# Side-chain chemistry of a minibinder at a β-strand of a bacterial acyl-CoA thioesterase

An exposed β-strand poses two chemical problems for a binder. Its backbone amides and carbonyls need well-aligned hydrogen-bond partners, while its side chains present a mixture of polar and nonpolar surfaces. Such a strand formed the site on this target, a bacterial acyl-CoA thioesterase, and the binder was a 66-residue miniprotein.

Target sequence: MADRQLLHTAHIPVRWGDMDSYGHVNNTLYFQYLEEARVAWFETLGIDLEGAAEGPVVLQSLHTYLKPVVHPATVVVELYAGRLGTSSLVLEHRLHTLEDPQGTYGEGHCKLVWVRHAENRSTPVPDSIRAAIA

Starting binder sequence: SIESYVEEFLEELRSQMPSNEEVLSPVITVDVNEKRGIVVITAFVRSEVDGEERATQLETVYFLDN

Co-folded model of the target and the binder:
Amino acid sequence: MADRQLLHTAHIPVRWGDMDSYGHVNNTLYFQYLEEARVAWFETLGIDLEGAAEGPVVLQSLHTYLKPVVHPATVVVELYAGRLGTSSLVLEHRLHTLEDPQGTYGEGHCKLVWVRHAENRSTPVPDSIRAAIA
Amino acid sequence: SIESYVEEFLEELRSQMPSNEEVLSPVITVDVNEKRGIVVITAFVRSEVDGEERATQLETVYFLDN
């Protein structure tokens, strides 16, 4: 857990309807929060994913659930730079809440590979991403 | 092959777990989508580290060979 480069922080208000029957955020919703955070970061770099011929595909995702989030809360997703390859990028993440910023509610990573969608062939990571991490 | 992807997935899953983690309940699913040419393997693992329970989900997408 060396010094990681923080790339982006996303704030996601938890809705009452996000709770499952046990009174905690449904585990499947965490991946939606993580996706929202990634998309928000790409937008800050000027990357438009809609209709693009090339774009990232999630090849691997890992999330460890450490503490349940309970409404009311605002989930804070911290995205960190992981390994950057020619066509791939690992994004690491840590979840806390505005209400408990020192707590770690979850952590993990995802591995993205840029592909040309029509050919399902890998392409280089965009220069804007490479510049942001350098 | 699907079998080789499962073996690769299990090795990766094992590498992501702390050495002192005790696995309590693994659930693994394999979803073959021939139309999209992919295999999605997902594990949801309940485990315990130092007396505290945690859960981990790992999902990996593999491309089918032609």
């Amino acid at each position: 857990m060396a010094d990681r480069q923080l790339l982006h922080t996303a704030h996601i208000p938890v809705r009452w309807g996000d709770m499952d029957s046990y009174g905690h955020v449904n585990n499947t919703l965490y991946f939606q929060y993580l996706e929202e955070a990634r998309v928000a970061w790409f937008e800050t770099l000027g990357i438009d994913l809609e209709g693009a011929a090339e774009g990232p595909v999630v090849l691997q995702s890992l999330h460890t659930y450490l503490k349940p989030v309970v409404h009311p809360a605002t989930v804070v997703v911290e995205l960190y730079a992981g390994r950057l390859g020619t066509s791939s990028l690992v994004l690491e993440h840590r979840l806390h809440t505005l209400e408990d910023p020192q707590g770690t509610y979850g952590e993990g990573h995802c591995k993205l590979v840029w592909v040309r969608h029509a050919e399902n062939r890998s392409t280089p990571v965009p220069d804007s991403i490479r510049a942001a991490i350098a | 092959s699907i079998e080789s992807y499962v073996e690769e997935f299990l090795e990766e899953l094992r590498s992501q777990m702390p050495s002192n983690e005790e696995v309590l309940s693994p659930v693994i699913t394999v979803d073959v989508n021939e139309k999209r040419g992919i295999v999605v393997i997902t594990a949801f693992v309940r485990s315990e580290v130092d007396g505290e329970e945690r859960a981990t989900q790992l999902e990996t997408v593999y491309f089918l060979d032609n």

All structures and effects on binding were computational predictions, and none was measured. Each candidate was made from the best design available at that point, called the reference, and compared with it.

In the starting model, binder strand 3 paired with the target through backbone hydrogen bonds from A55, Q57, E59 and V61 to target Y65, H63, S61 and L59, respectively. Binder helix 1 and strand 2 contributed further packing.

## The paired strand and the binder loops

The first candidate combined F to G at position 44, A to D at position 55 and Q to E at position 57. It ranked far below the reference for predicted binding. Binder F44 had packed against target Y65, a contact that glycine lost. D55 and E57 kept their backbone bonds but placed carboxylates against target Y65 and F31. Lost aromatic packing and the cost of desolvating these charges were both plausible causes.

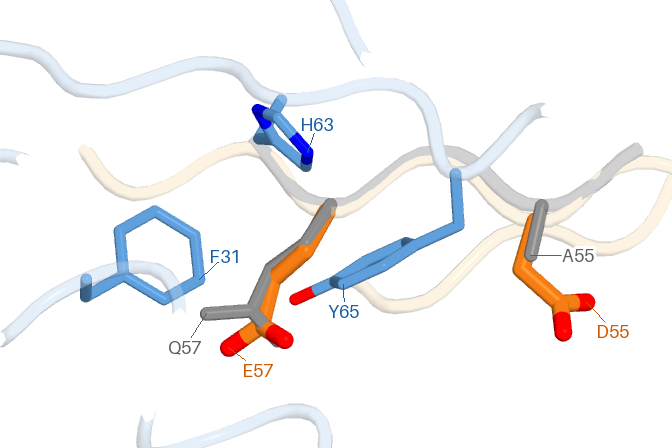
Q to E at position 57 and A to D at position 55 near target F31, H63 and Y65, with old side chains gray, new ones orange and target residues blue. Only one of the repeated predictions is pictured each time, with dashes for its possible hydrogen bonds; the text counts only contacts that most of the models share.

Substitution of R to L at position 36 seemed not to matter for predicted binding. Neither side chain made a steady target contact from this binder loop, consistent with tolerance of the lost charge.

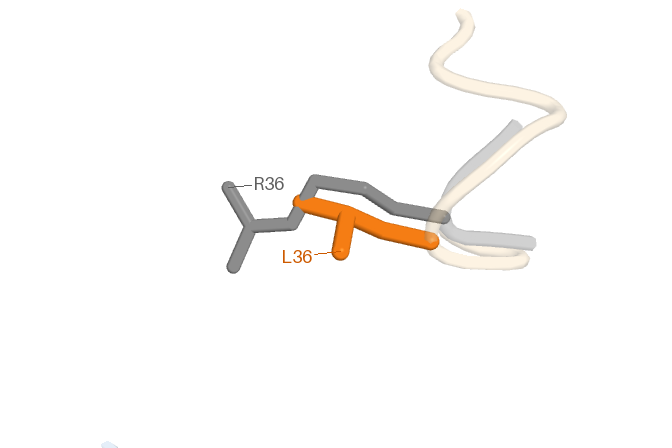
R to L at position 36, with no target residue close enough to be drawn.

The next candidate carried E to R at position 12, T to I at position 56 and V to T at position 61. It looked like a step backward in the prediction. Binder T56 had packed on target L62 and hydrogen-bonded to T64, whereas isoleucine, lacking a hydroxyl, only grazed them. T61 traded packing on target L59 for a hydrogen bond to the V58 backbone, and R12, like E12, scarcely reached target Q60. Other contacts also shifted, leaving the cause unassigned.

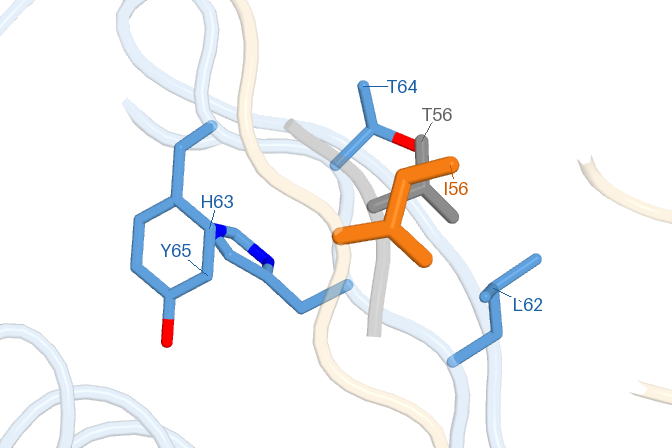
T to I at position 56 beside target L62, H63, T64 and Y65.

A candidate with S to P at position 19, N to S at position 33 and V to L at position 49 was predicted to be a severely compromised binder. None of these binder positions steadily touched the target before or after, so the contacts offered no explanation. An effect on the binder's own fold was possible.

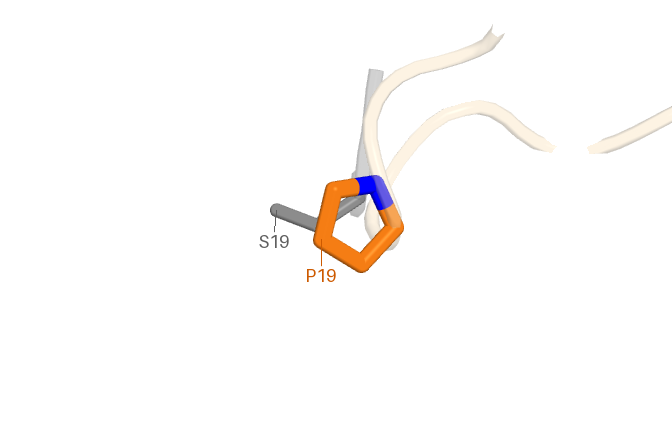
S to P at position 19, with no target residue within drawing range.

With L to N at position 58, T to Y at position 60 and F to V at position 63, the modelled interface was likely far worse than that of the reference. Binder L58 had packed on target Q60 and L62, T60 had hydrogen-bonded to Q60, and F63 had packed on L59. The candidate could not be placed reliably on the target, so its contacts remained unknown.

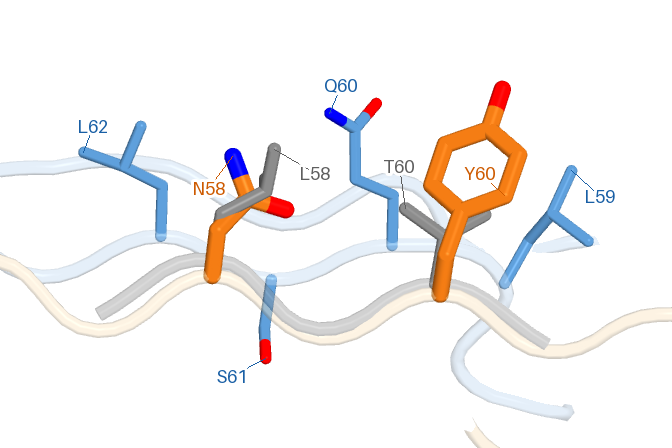
L to N at position 58 and T to Y at position 60, with target L59, Q60, S61 and L62.

## Strand 3 side chains and helix 1

Benchmarked against the reference, a candidate with E to D at position 7, K to E at position 35 and Q to S at position 57 ranked about equally for predicted binding. Binder positions 7 and 35 stayed clear of the target. S57 preserved the backbone bond to target H63 and packing on F31, and added packing and a hydrogen bond with Y65, without evident net benefit. The starting design remained the reference.

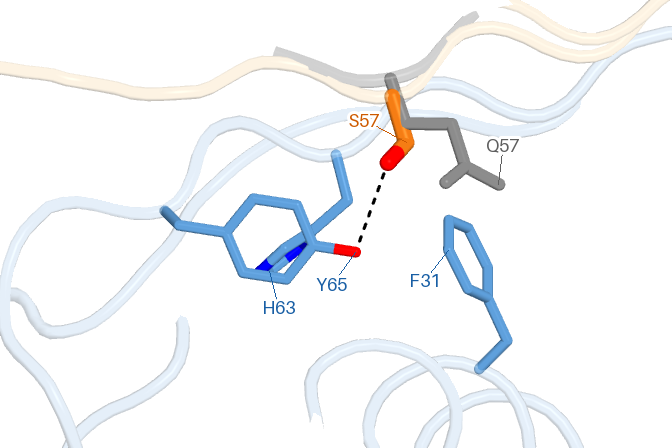
Q to S at position 57 beside target F31, H63 and Y65.

Together, R to D at position 54, Q to L at position 57 and V to M at position 61 seemed to hurt predicted binding greatly. The shorter binder D54 kept contact with target L66 but lost T64, M61 no longer packed on target L59, and binder F44 lost target Y65. L57 retained the glutamine's contacts. The backbone bonds survived, suggesting that strand pairing needed the support of side-chain packing.

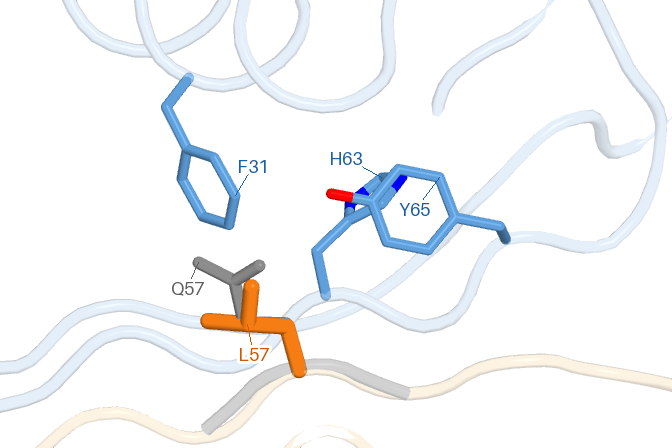
Q to L at position 57 beside target F31, H63 and Y65.

On its own, R to Q at position 54 looked neutral in the prediction. Glutamine packed on target T64 and L66 as arginine had, so a positive charge appeared unnecessary there.

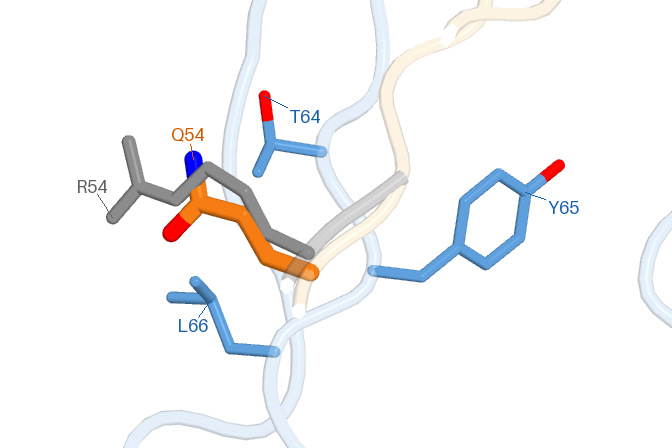
R to Q at position 54 alongside target T64, Y65 and L66.

The candidate with I to V at position 2 behaved computationally as a binder equivalent to the reference. This substitution removed a single methylene from the start of helix 1, where neither residue engaged the target.

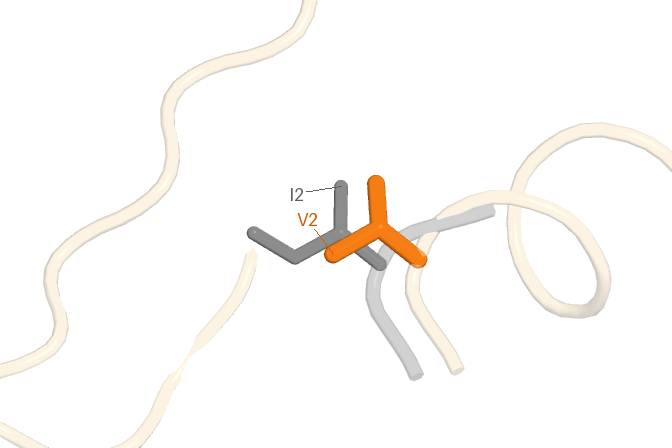
I to V at position 2, with no target residue near enough to appear.

With Q to Y at position 16, K to E at position 35 and Q to S at position 57, the modelled interface was likely better, and this candidate became the reference. Binder Q16 had packed only on target L62, whereas Y16 also packed on H109 and hydrogen-bonded to Q60. S57 added packing on target Y65 and E35 made no steady contact, while binder R54 and T56 lost packing on target T64 and L62, respectively.

The substitutions at positions 35 and 57 had already appeared in a neutral candidate, which pointed to tyrosine as the source of the gain, although it was never tested alone. Its ring and hydroxyl plausibly suited a patch that mixed nonpolar and polar groups.

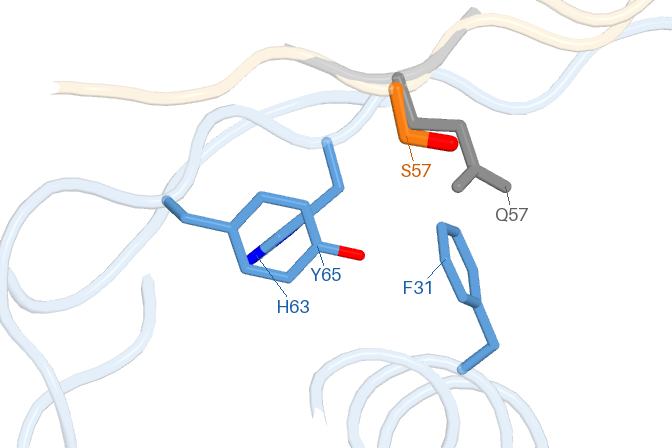
Q to S at position 57, shown with target F31, H63 and Y65.

## The ends of strand 3 and the loop after the helix

A candidate combining R to K at position 54, A to E at position 55 and F to L at position 63 ranked below the new reference for predicted binding. Binder K54 packed on target T64 as well as L66, and E55 kept alanine's contacts with target Y65. However, binder F44 lost Y65, and L63 lost the phenylalanine's packing on target L59. Thinner packing at both ends of the strand may have been responsible.

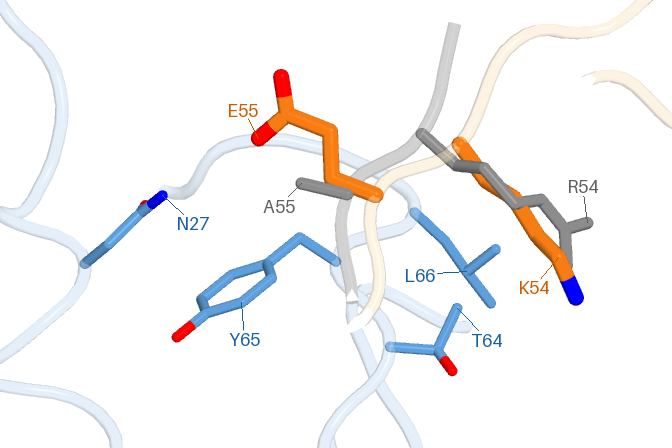
A to E at position 55 and R to K at position 54, with target N27, T64, Y65 and L66.

The combination of M to L at position 17, N to D at position 20 and E to K at position 22 seemed to leave predicted binding unchanged. These binder residues, in the loop after helix 1 and in strand 1, had no lasting target contacts in either form.

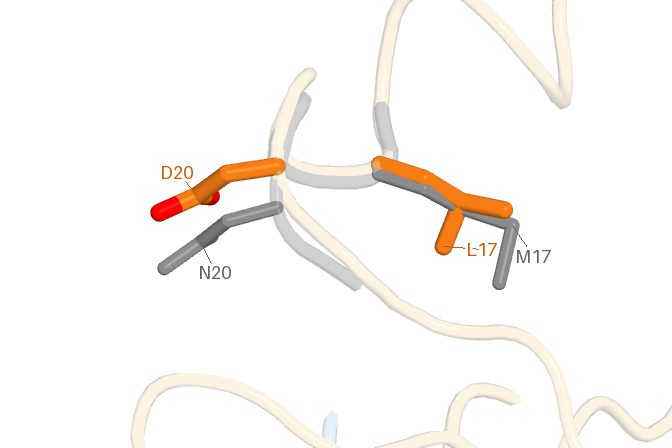
M to L at position 17 and N to D at position 20, with no target residue in drawing range.

Substitution of P to A at position 18 looked like an improvement in the prediction and was carried forward into the reference. Neither residue contacted the target steadily, but nearby binder Y16 gained a hydrogen bond to target K111. Removing proline's backbone constraint may have let the end of the helix settle more favorably.

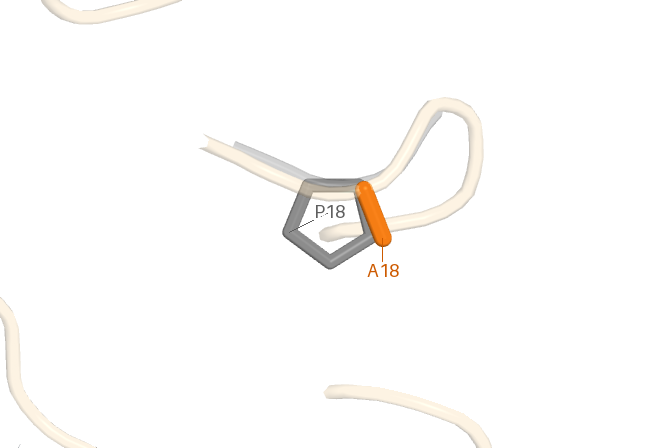
P to A at position 18, with no target residue close enough to be shown.

The candidate with A to W at position 55 was predicted to be a compromised binder. Tryptophan kept both the backbone bond and the packing with target Y65, so the contacts did not explain the decline. The indole reached no additional partner and may have been awkward to accommodate.

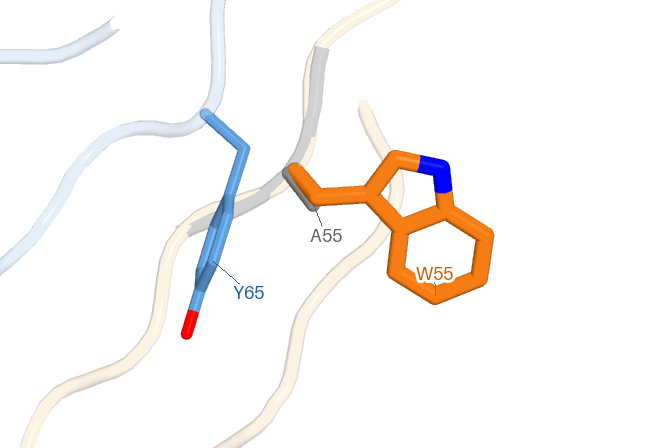
A to W at position 55 beside target Y65.

With A to L at position 55, E to M at position 59 and F to L at position 63, the modelled interface was likely worse than that of the reference. Binder L55 and M59 kept their backbone bonds to target Y65 and S61, but L63 again failed to pack on target L59. Binder Y16, R54 and S57 also lost contact with target K111, L66 and F31, respectively. The result fitted preferences for a small residue at 55 and an aromatic one at 63, without separating them.

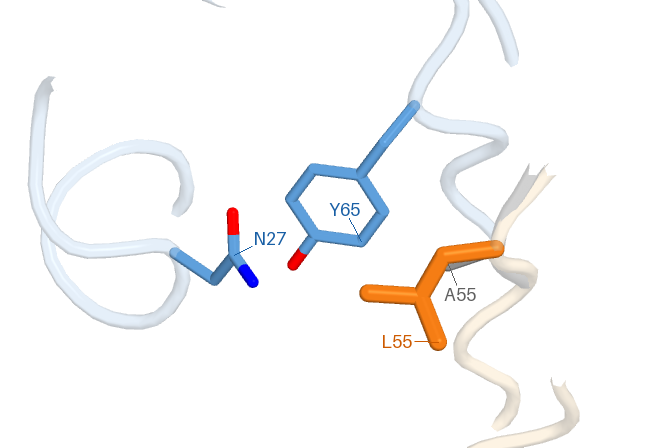
A to L at position 55 near target N27 and Y65.

## The middle of strand 3 and the adjoining helix face

Benchmarked against the reference, T to A at position 56 ranked lower for predicted binding. In this reference, binder T56 only brushed target residues L62 to Y65. Alanine no longer reached L62, and binder R54 lost target L66, although S57 gained a hydrogen bond to Y65. Threonine's strand-favoring shape may have contributed, but isoleucine shares that shape and had appeared in a lower-ranked combination, so the hydroxyl may also have mattered.

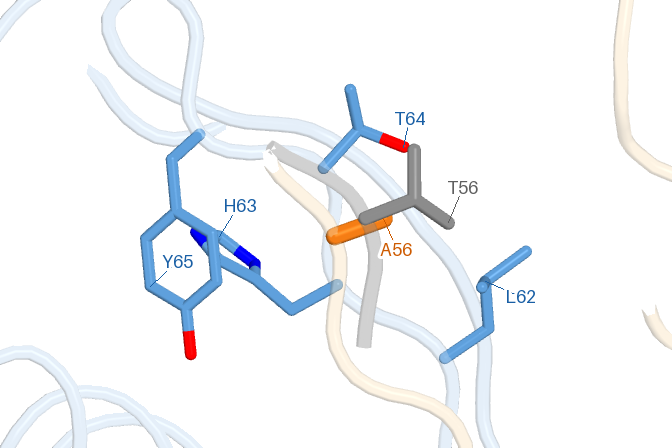
T to A at position 56 opposite target L62, H63, T64 and Y65.

Substitution of S to K at position 57 seemed not to matter for predicted binding. Lysine retained the backbone bond to target H63 and packing on F31, but not packing on Y65. Binder Y16 also lost its bond to target K111, which suggested that this bond alone did not account for the earlier gain at position 18.

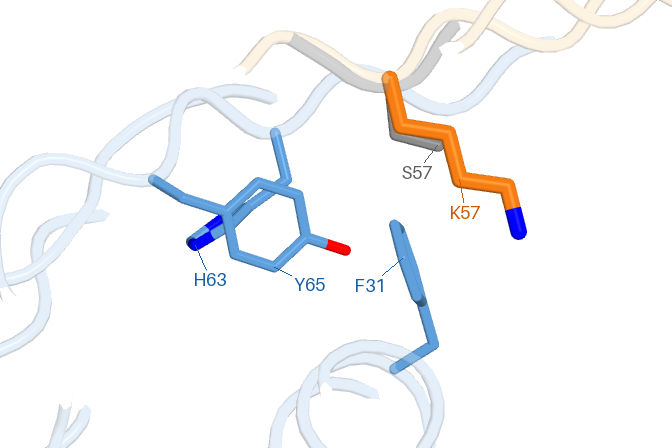
S to K at position 57 beside target F31, H63 and Y65.

In the prediction, L to D at position 58 looked like a large step backward. Aspartate still lay against target Q60 and L62 and added a hydrogen bond to Q60, while binder E12 and Y16 both lost theirs to that residue. Contacts gained elsewhere did not compensate. A carboxylate was probably costly to bury where leucine had packed, and may have disrupted the surrounding polar network.

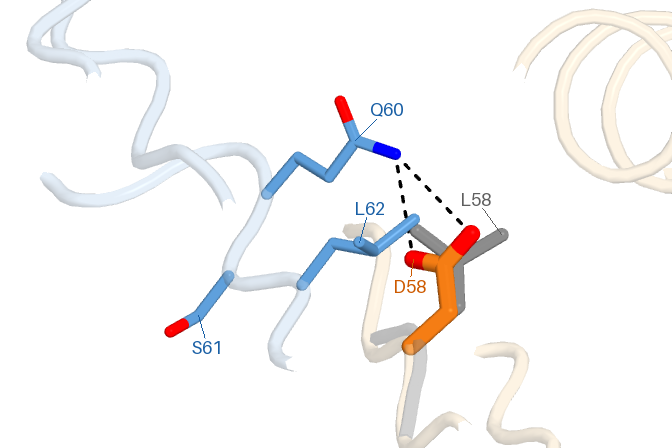
L to D at position 58 against target Q60, S61 and L62.

A candidate with E to F at position 12, R to F at position 36 and R to M at position 54 behaved computationally as a severely compromised binder. In the reference, binder E12 hydrogen-bonded to target Q60 and formed a salt bridge with K111. F12 replaced these with packing on Q60 and H109, while binder Y16 lost its contacts with all three residues. F36 lost a glancing contact with target N120, and M54 added packing on T64. Disruption around the helix was the likeliest cause, although no substitution was isolated.

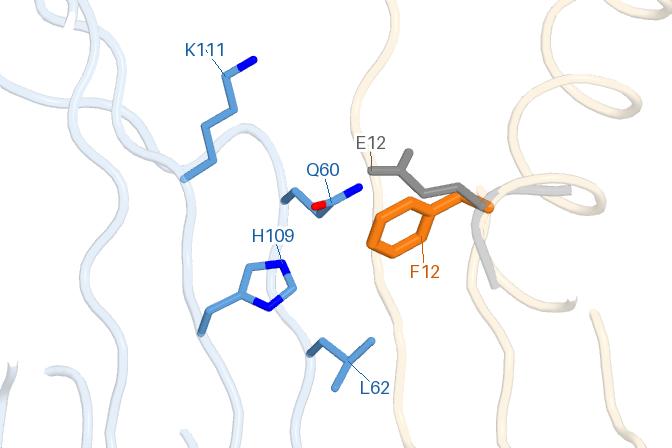
E to F at position 12 near target Q60, L62, H109 and K111.

## The interface as a whole

The best design carried Q to Y at position 16, P to A at position 18, K to E at position 35 and Q to S at position 57. It ranked far above the start for predicted binding, with a confidently modelled interface.

Final binder sequence: SIESYVEEFLEELRSYMASNEEVLSPVITVDVNEERGIVVITAFVRSEVDGEERATSLETVYFLDN

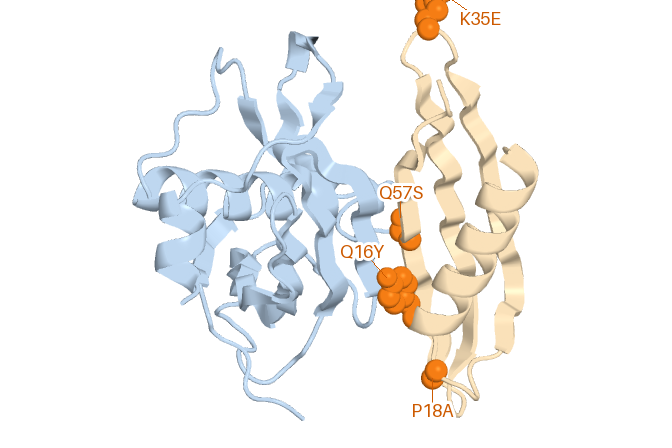
The final complex, with the target pale blue, the binder pale orange and side chains that differ from the start shown as orange spheres.

The predictions favored a binder strand paired with the target through positions 55, 57, 59 and 61 and supported by well-fitted side chains. Single substitutions supported leucine at 58 against target Q60 and L62, a small residue at 55 against Y65, and threonine at 56. Combined substitutions suggested, less firmly, keeping F44 against target Y65, V61 and F63 against L59, and T60 as a partner for Q60. Position 54 tolerated arginine or glutamine, and position 57 glutamine, serine or lysine.

On the helix, the predictions favored tyrosine at 16 and glutamate at 12 facing the target patch of Q60, L62, H109 and K111, with alanine rather than proline at 18 just beyond. They disfavored a carboxylate at 58, bulk at 55, and combinations that removed aromatic packing from the ends of the strand or polar partners from target Q60 and K111.